The target is Mini-ribonuclease 3 from Clostridium.

Target sequence: METGLNAFKEALHLKHVEAGEYSPLALAYIGDAVYELAIRTLVMNRGNMQVNKMHKKTANLVKADAQARFYLLLEEELTDAEKTAYRRGRNAKSFTMPKHATMKDYRMATGFEALMGYLYLTEQFDRMAELLGKGLEQMGELISL

Starting binder sequence: SEEELAEKEREFEEFIEKKVAELLEMVKNGASLDVLSAFLDGVIAAAAEKAPNEDDFKHAYLLLRKVGYGASVEVLKAQEAAEENQ

This is the structural model for those sequences.
Amino acid sequence: METGLNAFKEALHLKHVEAGEYSPLALAYIGDAVYELAIRTLVMNRGNMQVNKMHKKTANLVKADAQARFYLLLEEELTDAEKTAYRRGRNAKSFTMPKHATMKDYRMATGFEALMGYLYLTEQFDRMAELLGKGLEQMGELISL
Amino acid sequence: SEEELAEKEREFEEFIEKKVAELLEMVKNGASLDVLSAFLDGVIAAAAEKAPNEDDFKHAYLLLRKVGYGASVEVLKAQEAAEENQ
């Protein structure tokens, strides 16, 4: 069966790398792109609109406090492995200076991105979609069927 | 040495923090999305050159993307308010 990442593995000559071999910031790095891809897809699907309006809608869902809120809404639904991926990203050491309250949101957002990267690289696409759908629904961002 | 790396990381953190402060001031001063985008691209390029290691760069990159999205929201809100008052 051909899926998105699996199709890329052959076409792009990707080596197999276990998700645990990537640093937490590498997981967050790819997760940032994967999450934004999902959000841009959602925003584009809402219909034709001006580019600035599309950008604003996307930015409102990808900015740090939005991702922190996303994690908090999903927190109790996460498996132990998923919580571990989140914590690795949230607690990744990079700067040594104390941070104010807004930096808490950025760290939580990095944790959420690491979770998304983990799910993507382990090809848990159904689980990723389930979490995104649940969180976006709780945030009031899904159009009623 | 560990002391040299720690000093380079501190200098890098100070550089990023100063650039974030500059960005936020640009938002307060009414900068357009195009100006903010060009500024952020320049900071990311400089971070790639200045970061002591890959993880420091990834951390700065992820921070700058999220700060940039927050700034974009504020700029677009200000533009909408100005247009409604015309």
């Amino acid at each position: 069966m051909e899926t998105g990442l699996n199709a890329f593995k052959e076409a792009l000559h990707l080596k197999h790398v276990e998700a645990g071999e990537y640093s937490p910031l590498a997981l967050a790095y790819i997760g940032d792109a994967v999450y934004e891809l999902a959000i841009r897809t959602l925003v584009m699907n809402r219909g034709n609109m001006q580019v600035n309006k599309m950008h604003k809608k996307t930015a409102n869902l990808v900015k740090a406090d939005a991702q922190a809120r996303f994690y908090l809404l999903l927190e109790e639904e996460l498996t132990d492995a998923e919580k571990t991926a989140y914590r690795r990203g949230r607690n990744a050491k990079s700067f040594t200076m104390p941070k104010h309250a807004t930096m808490k949101d950025y760290r939580m957002a990095t944790g959420f991105e690491a979770l998304m990267g983990y799910l993507y690289l382990t090809e848990q696409f159904d689980r990723m979609a389930e979490l995104l759908g649940k969180g976006l629904e709780q945030m009031g961002e899904l159009i009623s069927l | 040495s560990e002391e040299e790396l720690a000093e380079k990381e501190r200098e890098f953190e100070e550089f990023i923090e100063k650039k974030v402060a500059e960005l936020l001031e640009m938002v307060k001063n009414g900068a357009s999305l195009d100006v903010l985008s060009a500024f952020l691209d320049g900071v990311i390029a400089a971070a790639a050159e200045k970061a002591p290691n890959e993880d420091d760069f990834k951390h700065a990159y992820l921070l700058l993307r999220k700060v940039g999205y927050g700034a974009s929201v504020e700029v677009l809100k200000a533009q909408e308010a100005a247009e409604e008052n015309q």

All structures and binding outcomes here are computed predictions, and none has been tested by experiment.

Does E13A+H59A sacrifice predicted binding strength? No, it improves, and this design replaces the starting binder as the reference, the best so far. In binder helix 1, Ala13 still touches the target's Phe95 but gives up glutamate's hydrogen bond to the Thr96 backbone, which binder Glu17 now makes. In helix 3, Ala59 trades histidine's bond to target Ser94 for contact with Leu25 and stays against Phe95. Binder Glu9 gains a salt bridge to target Lys93. Smaller side chains may let this target loop settle closer, though neither mutation is tested alone.

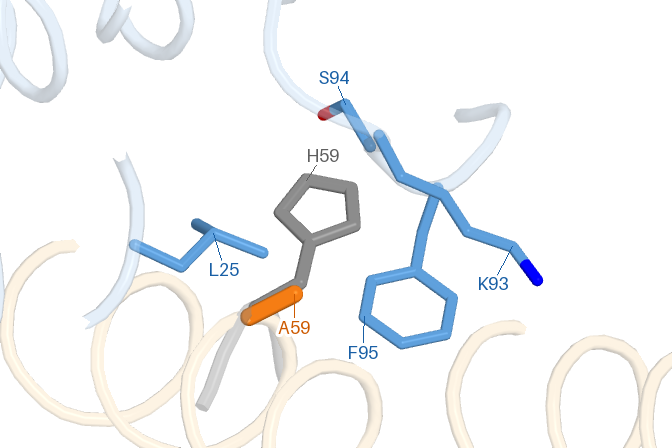
H59A near target Leu25, Ser94 and Phe95, with the old side chain gray, the new one orange and target residues blue. These views use one predicted model apiece and draw its polar contacts as dashes; the text counts only contacts that most of the models share.

Is the binder predicted to bind better with L24R+K58P+E80D? No, far worse, so the reference stands. Lys58 in helix 3 lies across the target's Leu25, Ala26 and Tyr29, whereas proline reaches only Leu25 and may distort the helix. Asp80 keeps the salt bridge to target Lys56 but loses the packing, and Arg24 in helix 1 only grazes target Met97. Proline is the likeliest cause.

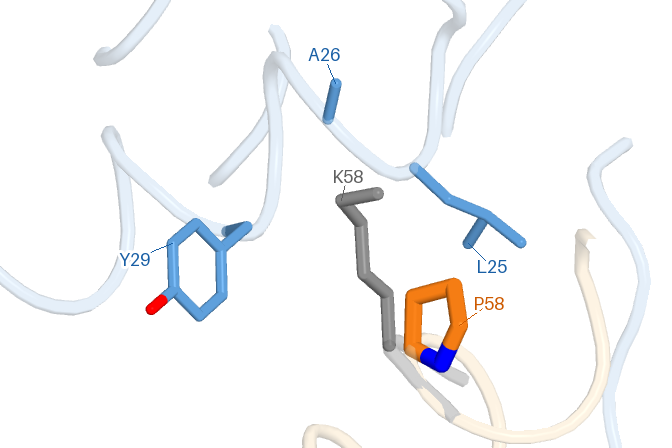
K58P beside target Leu25, Ala26 and Tyr29.

Determine whether predicted binding rises after K58L+V67Y. No, it stays about flat, and neither mutation is kept. Leu58 covers the same target residues as lysine, Leu25, Ala26 and Tyr29, suggesting that this patch mainly needs nonpolar carbon. Further along helix 3, replacing Val67 with tyrosine exchanges contact with target Tyr106 for Met97 and Ala101. Gains and losses may simply cancel.

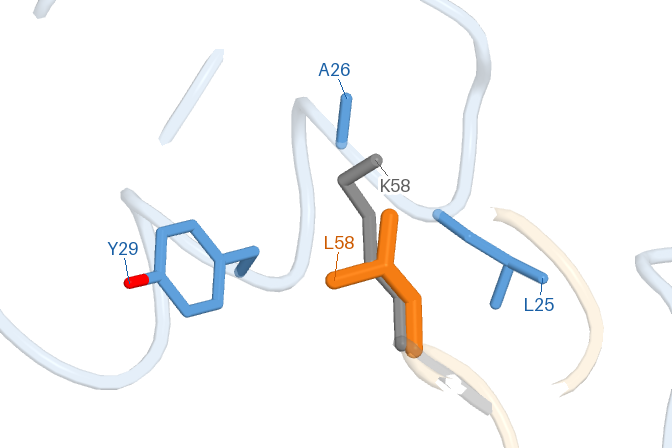
K58L with target Leu25, Ala26 and Tyr29.

Suppose someone claims that V20K+Y69A+E80A would impair recognition of the target. Is that true? In the prediction it is, severely: no reliable complex emerges, and the design is dropped. In the reference, Val20 touches the target's Met97, Tyr69 hydrogen-bonds to Glu36 and lies against His55, Ala59, Val62 and Lys63, and Glu80 pairs with Lys56. All these sites change at once, so blame cannot be assigned.

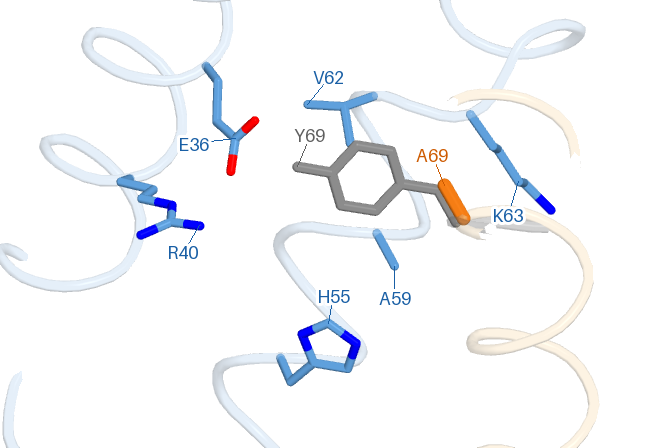
Y69A laid onto the earlier design's pose, near target Glu36, His55, Val62 and Lys63.

How does V67P+Y69R compare with the reference? It is predicted to underperform by a wide margin and is discarded. Position 67 moves from the target's Tyr106 to Ala59. Arg69 leaves tyrosine's site for hydrogen bonds to target Gln67 and Thr110 and a salt bridge to Glu113. Such different partners suggest that helix 3 has shifted, perhaps because of the proline, and the new bonds do not compensate.

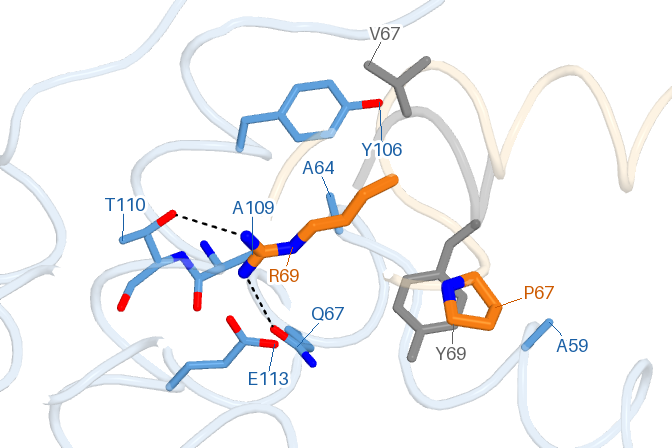
Y69R and V67P, with the old binder laid onto the new pose, near target Ala59, Gln67, Thr110 and Glu113.

Does A59M+A60R cost binding strength? Yes, the predicted strength falls, and both alanines stay. In the reference, these helix 3 neighbors both touch the target's Phe95. Met59 exchanges it for Ser94, while Arg60 retains it. Binder helix 1 loses Ile16's contact with Phe95, Glu9's salt bridge and Glu17's backbone bond, so the added bulk may push the target loop away.

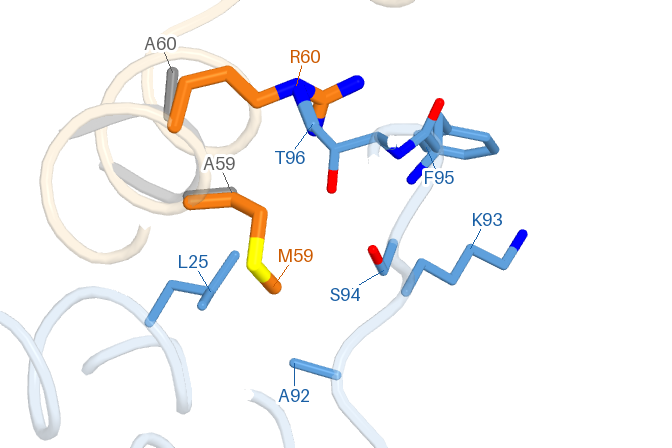
A59M and A60R beside target Leu25, Ser94 and Phe95.

Does A60F+L63F make the binder bind better? No, it is predicted to be far worse and is not kept. The partners are unchanged: the target's Phe95 for position 60, and Phe95, Met97 and Tyr106 for position 63. Elsewhere, binder Glu17 and Asp55 lose their hydrogen bonds to target Thr96 and Ser23. The rings suit this nonpolar patch chemically but are probably too large for it.

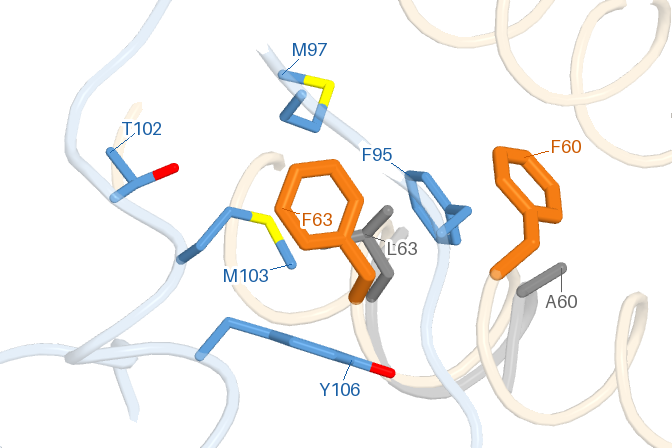
L63F and A60F among target Phe95, Met97 and Tyr106.

Work out whether A13M+L76Y raises binding. No, the prediction stays roughly level, and the reference is retained. Met13 adds the target's Lys93 to its Phe95 contact. Late in helix 3, Tyr76 gives up target Asn52, keeps Lys56, reaches Lys53 and hydrogen-bonds to His55. However, binder Ser72 loses its own bond to His55 and Phe12 leaves Phe95, so the larger side chains seem to exchange contacts without net benefit.

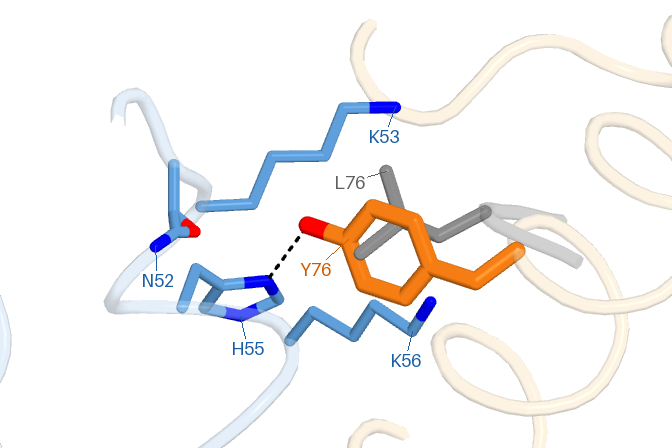
L76Y near target Asn52, Lys53, His55 and Lys56.

True or false: I16V+E17D+L62I would impair recognition? True, predicted recognition suffers greatly, and the design is rejected. The shorter Val16 hardly reaches the target's Phe95, and Asp17 loses the bond to the Thr96 backbone. In helix 3, Ile62 keeps target Ala28 but swaps Tyr29 and Asp32 for Leu25. Each mutation conserves chemistry, which suggests that reach and branching matter too.

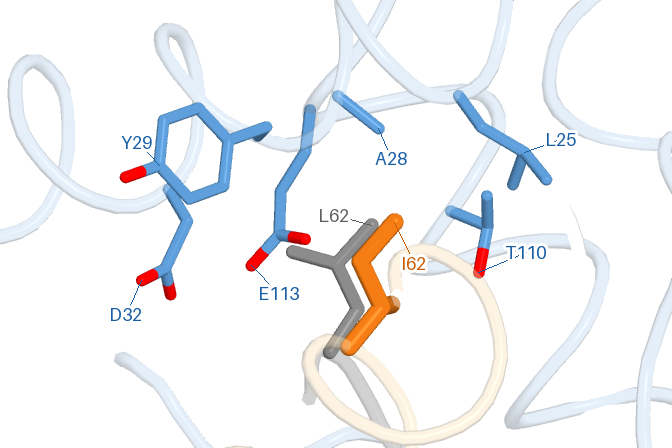
L62I with target Leu25, Ala28, Tyr29 and Asp32.

Evaluate I16L+A60V against the reference. It probably underperforms badly, since no dependable binding arrangement is predicted, and it is set aside. The reference's Ile16 and Ala60 meet the target's Phe95 from different helices. Reshaping one and enlarging the other might spoil that fit, but there are no new contacts to confirm it.

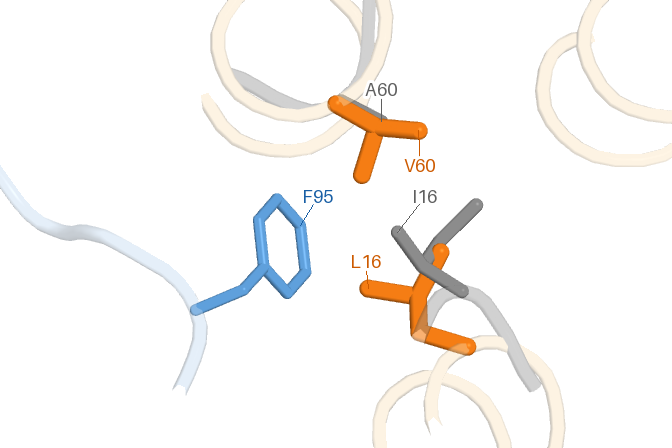
I16L and A60V laid onto the earlier design's pose, beside target Phe95.

Is binding strength sacrificed by K58L+Y69A+K77E? No, predicted strength improves, and this becomes the reference. Leu58 retains the target's Leu25, Ala26 and Tyr29. Ala69 loses Glu36 and His55 but still touches Ala59, Val62 and Lys63, so the tyrosine is dispensable here. At position 77, a lysine that only skims target Lys56 becomes a glutamate that forms a salt bridge with it. Replacing like charges with opposite ones plausibly helps, although this mutation is not isolated.

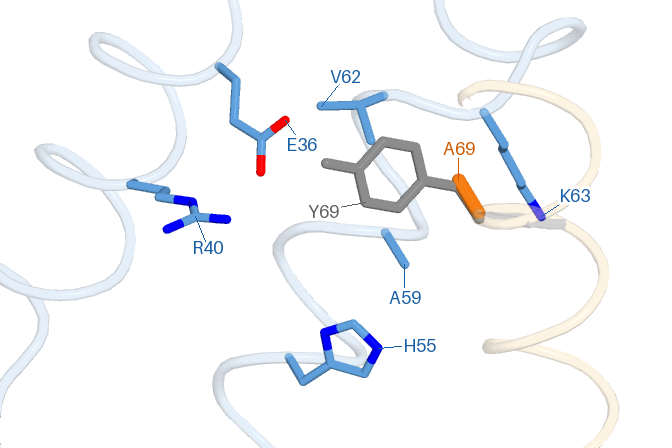
Y69A near target Glu36, His55, Ala59, Val62 and Lys63.

Does the binder hold the target better with D55A+L63Y? No, predicted binding is worse, so the reference stays. Asp55 in helix 3 hydrogen-bonds to the target's Ser23 and rests against Leu25, but alanine cannot make that bond and scarcely reaches Leu25. Tyr63 keeps target Met97 and Tyr106 while losing Phe95. As with phenylalanine earlier, a ring may fit less well than leucine.

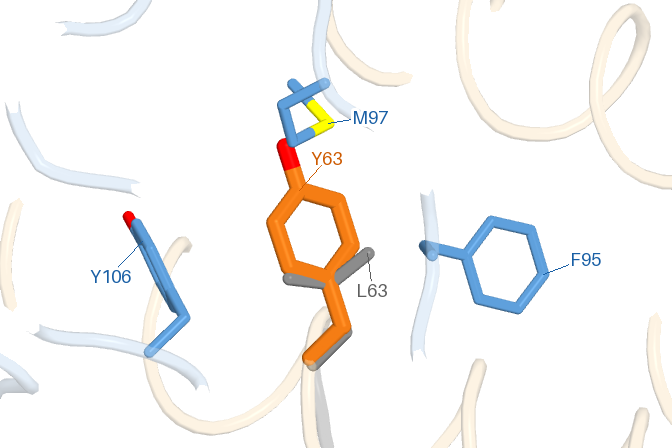
L63Y among target Phe95, Met97 and Tyr106.

Determine whether binding rises with R65Y+E77R+E80D. No, it is predicted to fall steeply, and nothing is carried forward. Arg65 in helix 3 forms salt bridges with the target's Asp32 and Glu36; tyrosine touches both but cannot balance their charge. Arg77 loses the bridge to target Lys56 and sits near the positive Lys63, while Asp80 keeps its bridge without the packing. Poorer charge matching probably explains the drop.

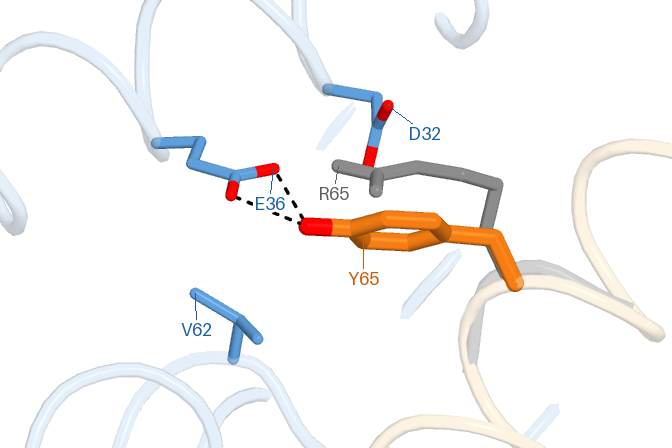
R65Y beside target Asp32, Glu36 and Val62.

Consider the statement that L63E+K66D would impair recognition. Does it hold? Yes, predicted recognition weakens, and the design is dropped. Glu63 brings charge into a nonpolar patch and loses the target's Met97. Asp66 hydrogen-bonds to target Tyr106 and the Ala64 backbone, but forfeits lysine's bond to Thr110 and salt bridge to Glu113. Acids seem poorly suited to this stretch of helix 3.

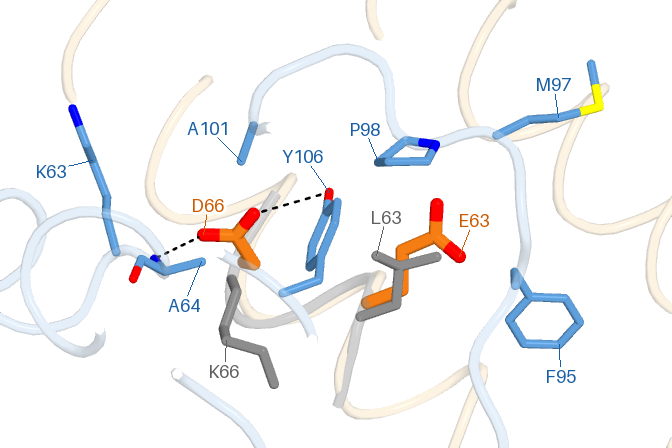
K66D and L63E near target Ala64, Phe95, Met97 and Tyr106.

How does A59D+E77D measure up to the reference? It probably underperforms and is not adopted. Asp77 preserves the salt bridge to the target's Lys56, though not the packing. Asp59 leaves target Leu25 and hydrogen-bonds to the Phe95 backbone, while binder Glu17 loses Phe95 and its bond to Thr96. A larger residue at 59 may again disturb the loop.

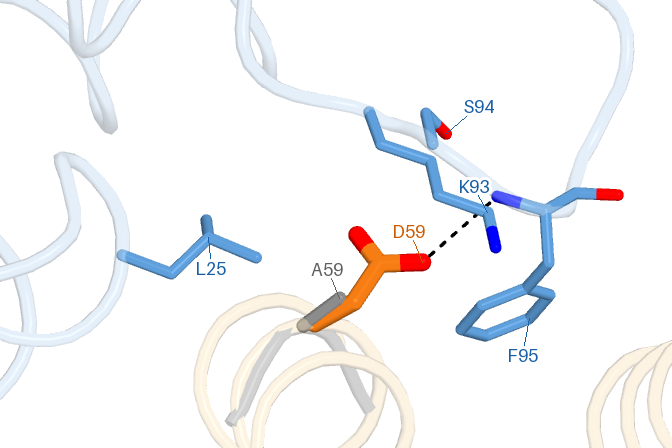
A59D with target Leu25, Ser94 and Phe95.

Does A13R+V67P give up binding strength? Yes, the predicted loss is large, with no trustworthy complex, and the reference remains. Its Ala13 touches the target's Phe95, and its Val67 touches Tyr106. Proline lacks the backbone hydrogen that a helix needs, and both designs with Pro67 fare very poorly, making it the main suspect without clearing Arg13.

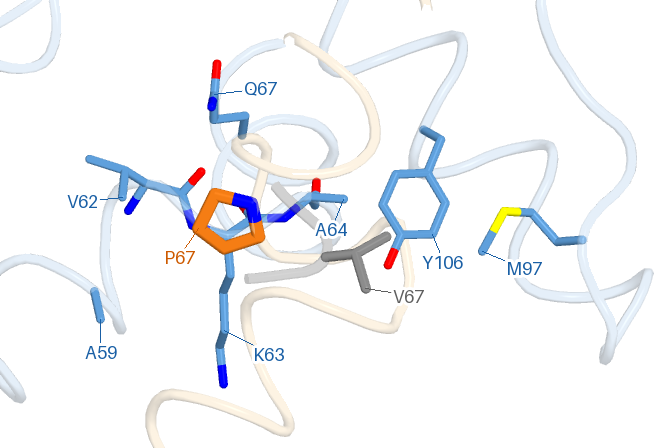
V67P laid onto the earlier design's pose, near target Ala59, Met97 and Tyr106.

Is binding better with E9K+E17L+V73A? No, it is predicted to be worse, and the mutations are discarded. Lys9 cannot replace glutamate's salt bridge to the target's Lys93. Leu17 touches target Met97 instead of Phe95 and Thr96, and its side chain cannot hydrogen-bond. In helix 3, Ala73 keeps target Ala59 but loses Asn60. Any of these losses could contribute.

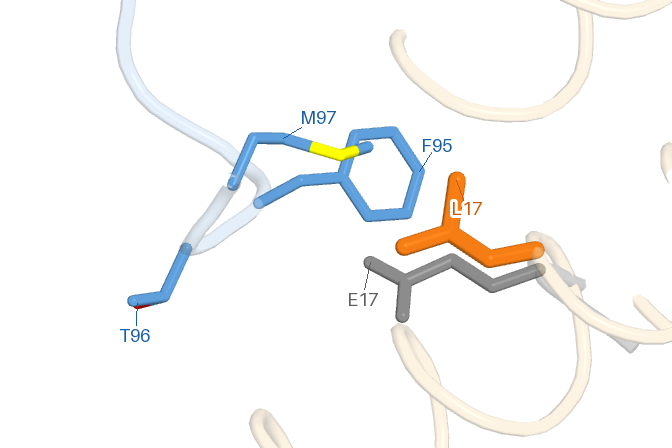
E17L beside target Phe95, Thr96 and Met97.

Decide whether binding rises after E17M+A59R. No, predicted binding falls, leaving the reference in place. Met17 touches the target's Phe95 and Met97 but lacks the Thr96 bond. Arg59 leaves target Leu25 and bonds to the Lys93 backbone, while binder Asp56 loses its salt bridge to Lys93. The new bond apparently does not repay those lost.

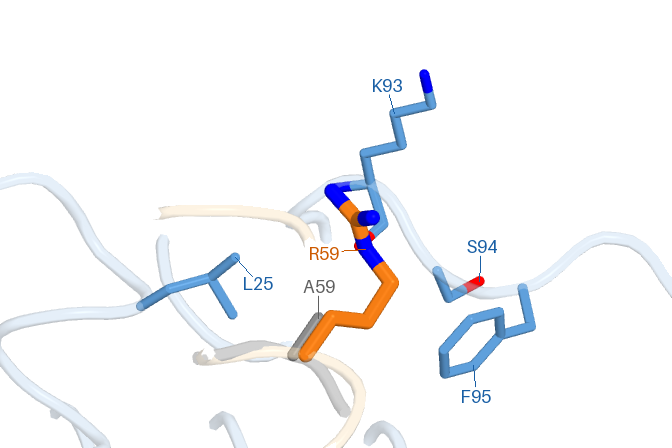
A59R near target Leu25, Lys93, Ser94 and Phe95.

Is it true that A13L+L62W+K66R would impair recognition? Yes, greatly: the prediction finds no credible placement, and the design is rejected. In the reference, Ala13 touches the target's Phe95, Leu62 fits against Ala28, Tyr29 and Asp32, and Lys66 reaches Thr110 and Glu113. Tryptophan may overfill its site, but all three side chains grow, so the cause is uncertain.

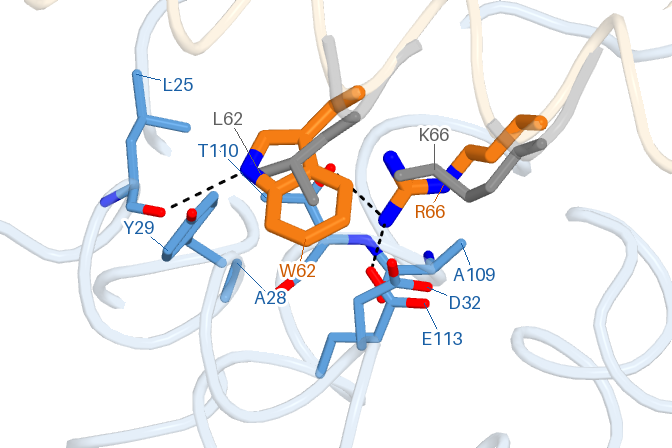
K66R and L62W near target Ala28, Tyr29, Asp32, Thr110 and Glu113.

The best design overall carries E13A+K58L+H59A+Y69A+K77E. Its modeled interface is confident, and it is predicted to bind far better than the starting binder.

Final sequence: SEEELAEKEREFAEFIEKKVAELLEMVKNGASLDVLSAFLDGVIAAAAEKAPNEDDFLAAYLLLRKVGAGASVEVLEAQEAAEENQ

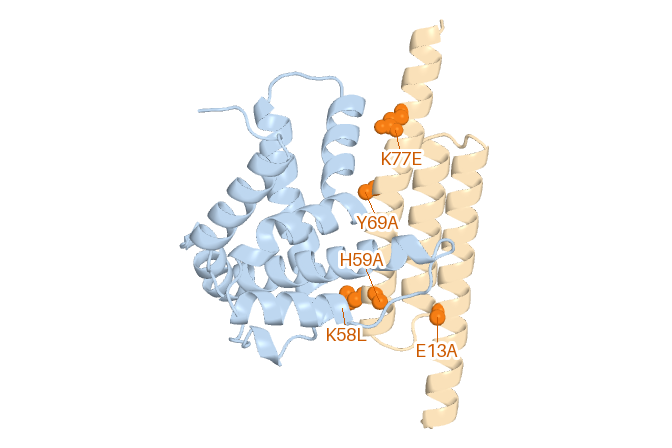
The whole final complex, with the target pale blue, the binder pale orange and side chains that differ from the start as orange spheres.

The predictions favor a close nonpolar fit around the target's Phe95 and Met97, supplied by binder Phe12, Ile16, Val20 and Leu63, with small alanines at 13, 59 and 60. Binder Leu58, Tyr61 and Leu62 cover the target helix bearing Tyr29, and Val67 meets Tyr106. Alanine suffices at 69, near target Val62.

They also favor matched polar partners: binder Arg65 for target Asp32 and Glu36, Lys66 for Glu113, Glu9 and Asp56 for Lys93, and Glu77 and Glu80 for Lys56. Binder Glu17 and Asp55 provide hydrogen bonds to the target's Thr96 backbone and Ser23.

They disfavor proline in helix 3, bulk at 59, 60 or 62, rings or charge at 63, shortened glutamates and reversed charges at the salt bridges. Because every design combines mutations, these preferences for single positions remain inferences.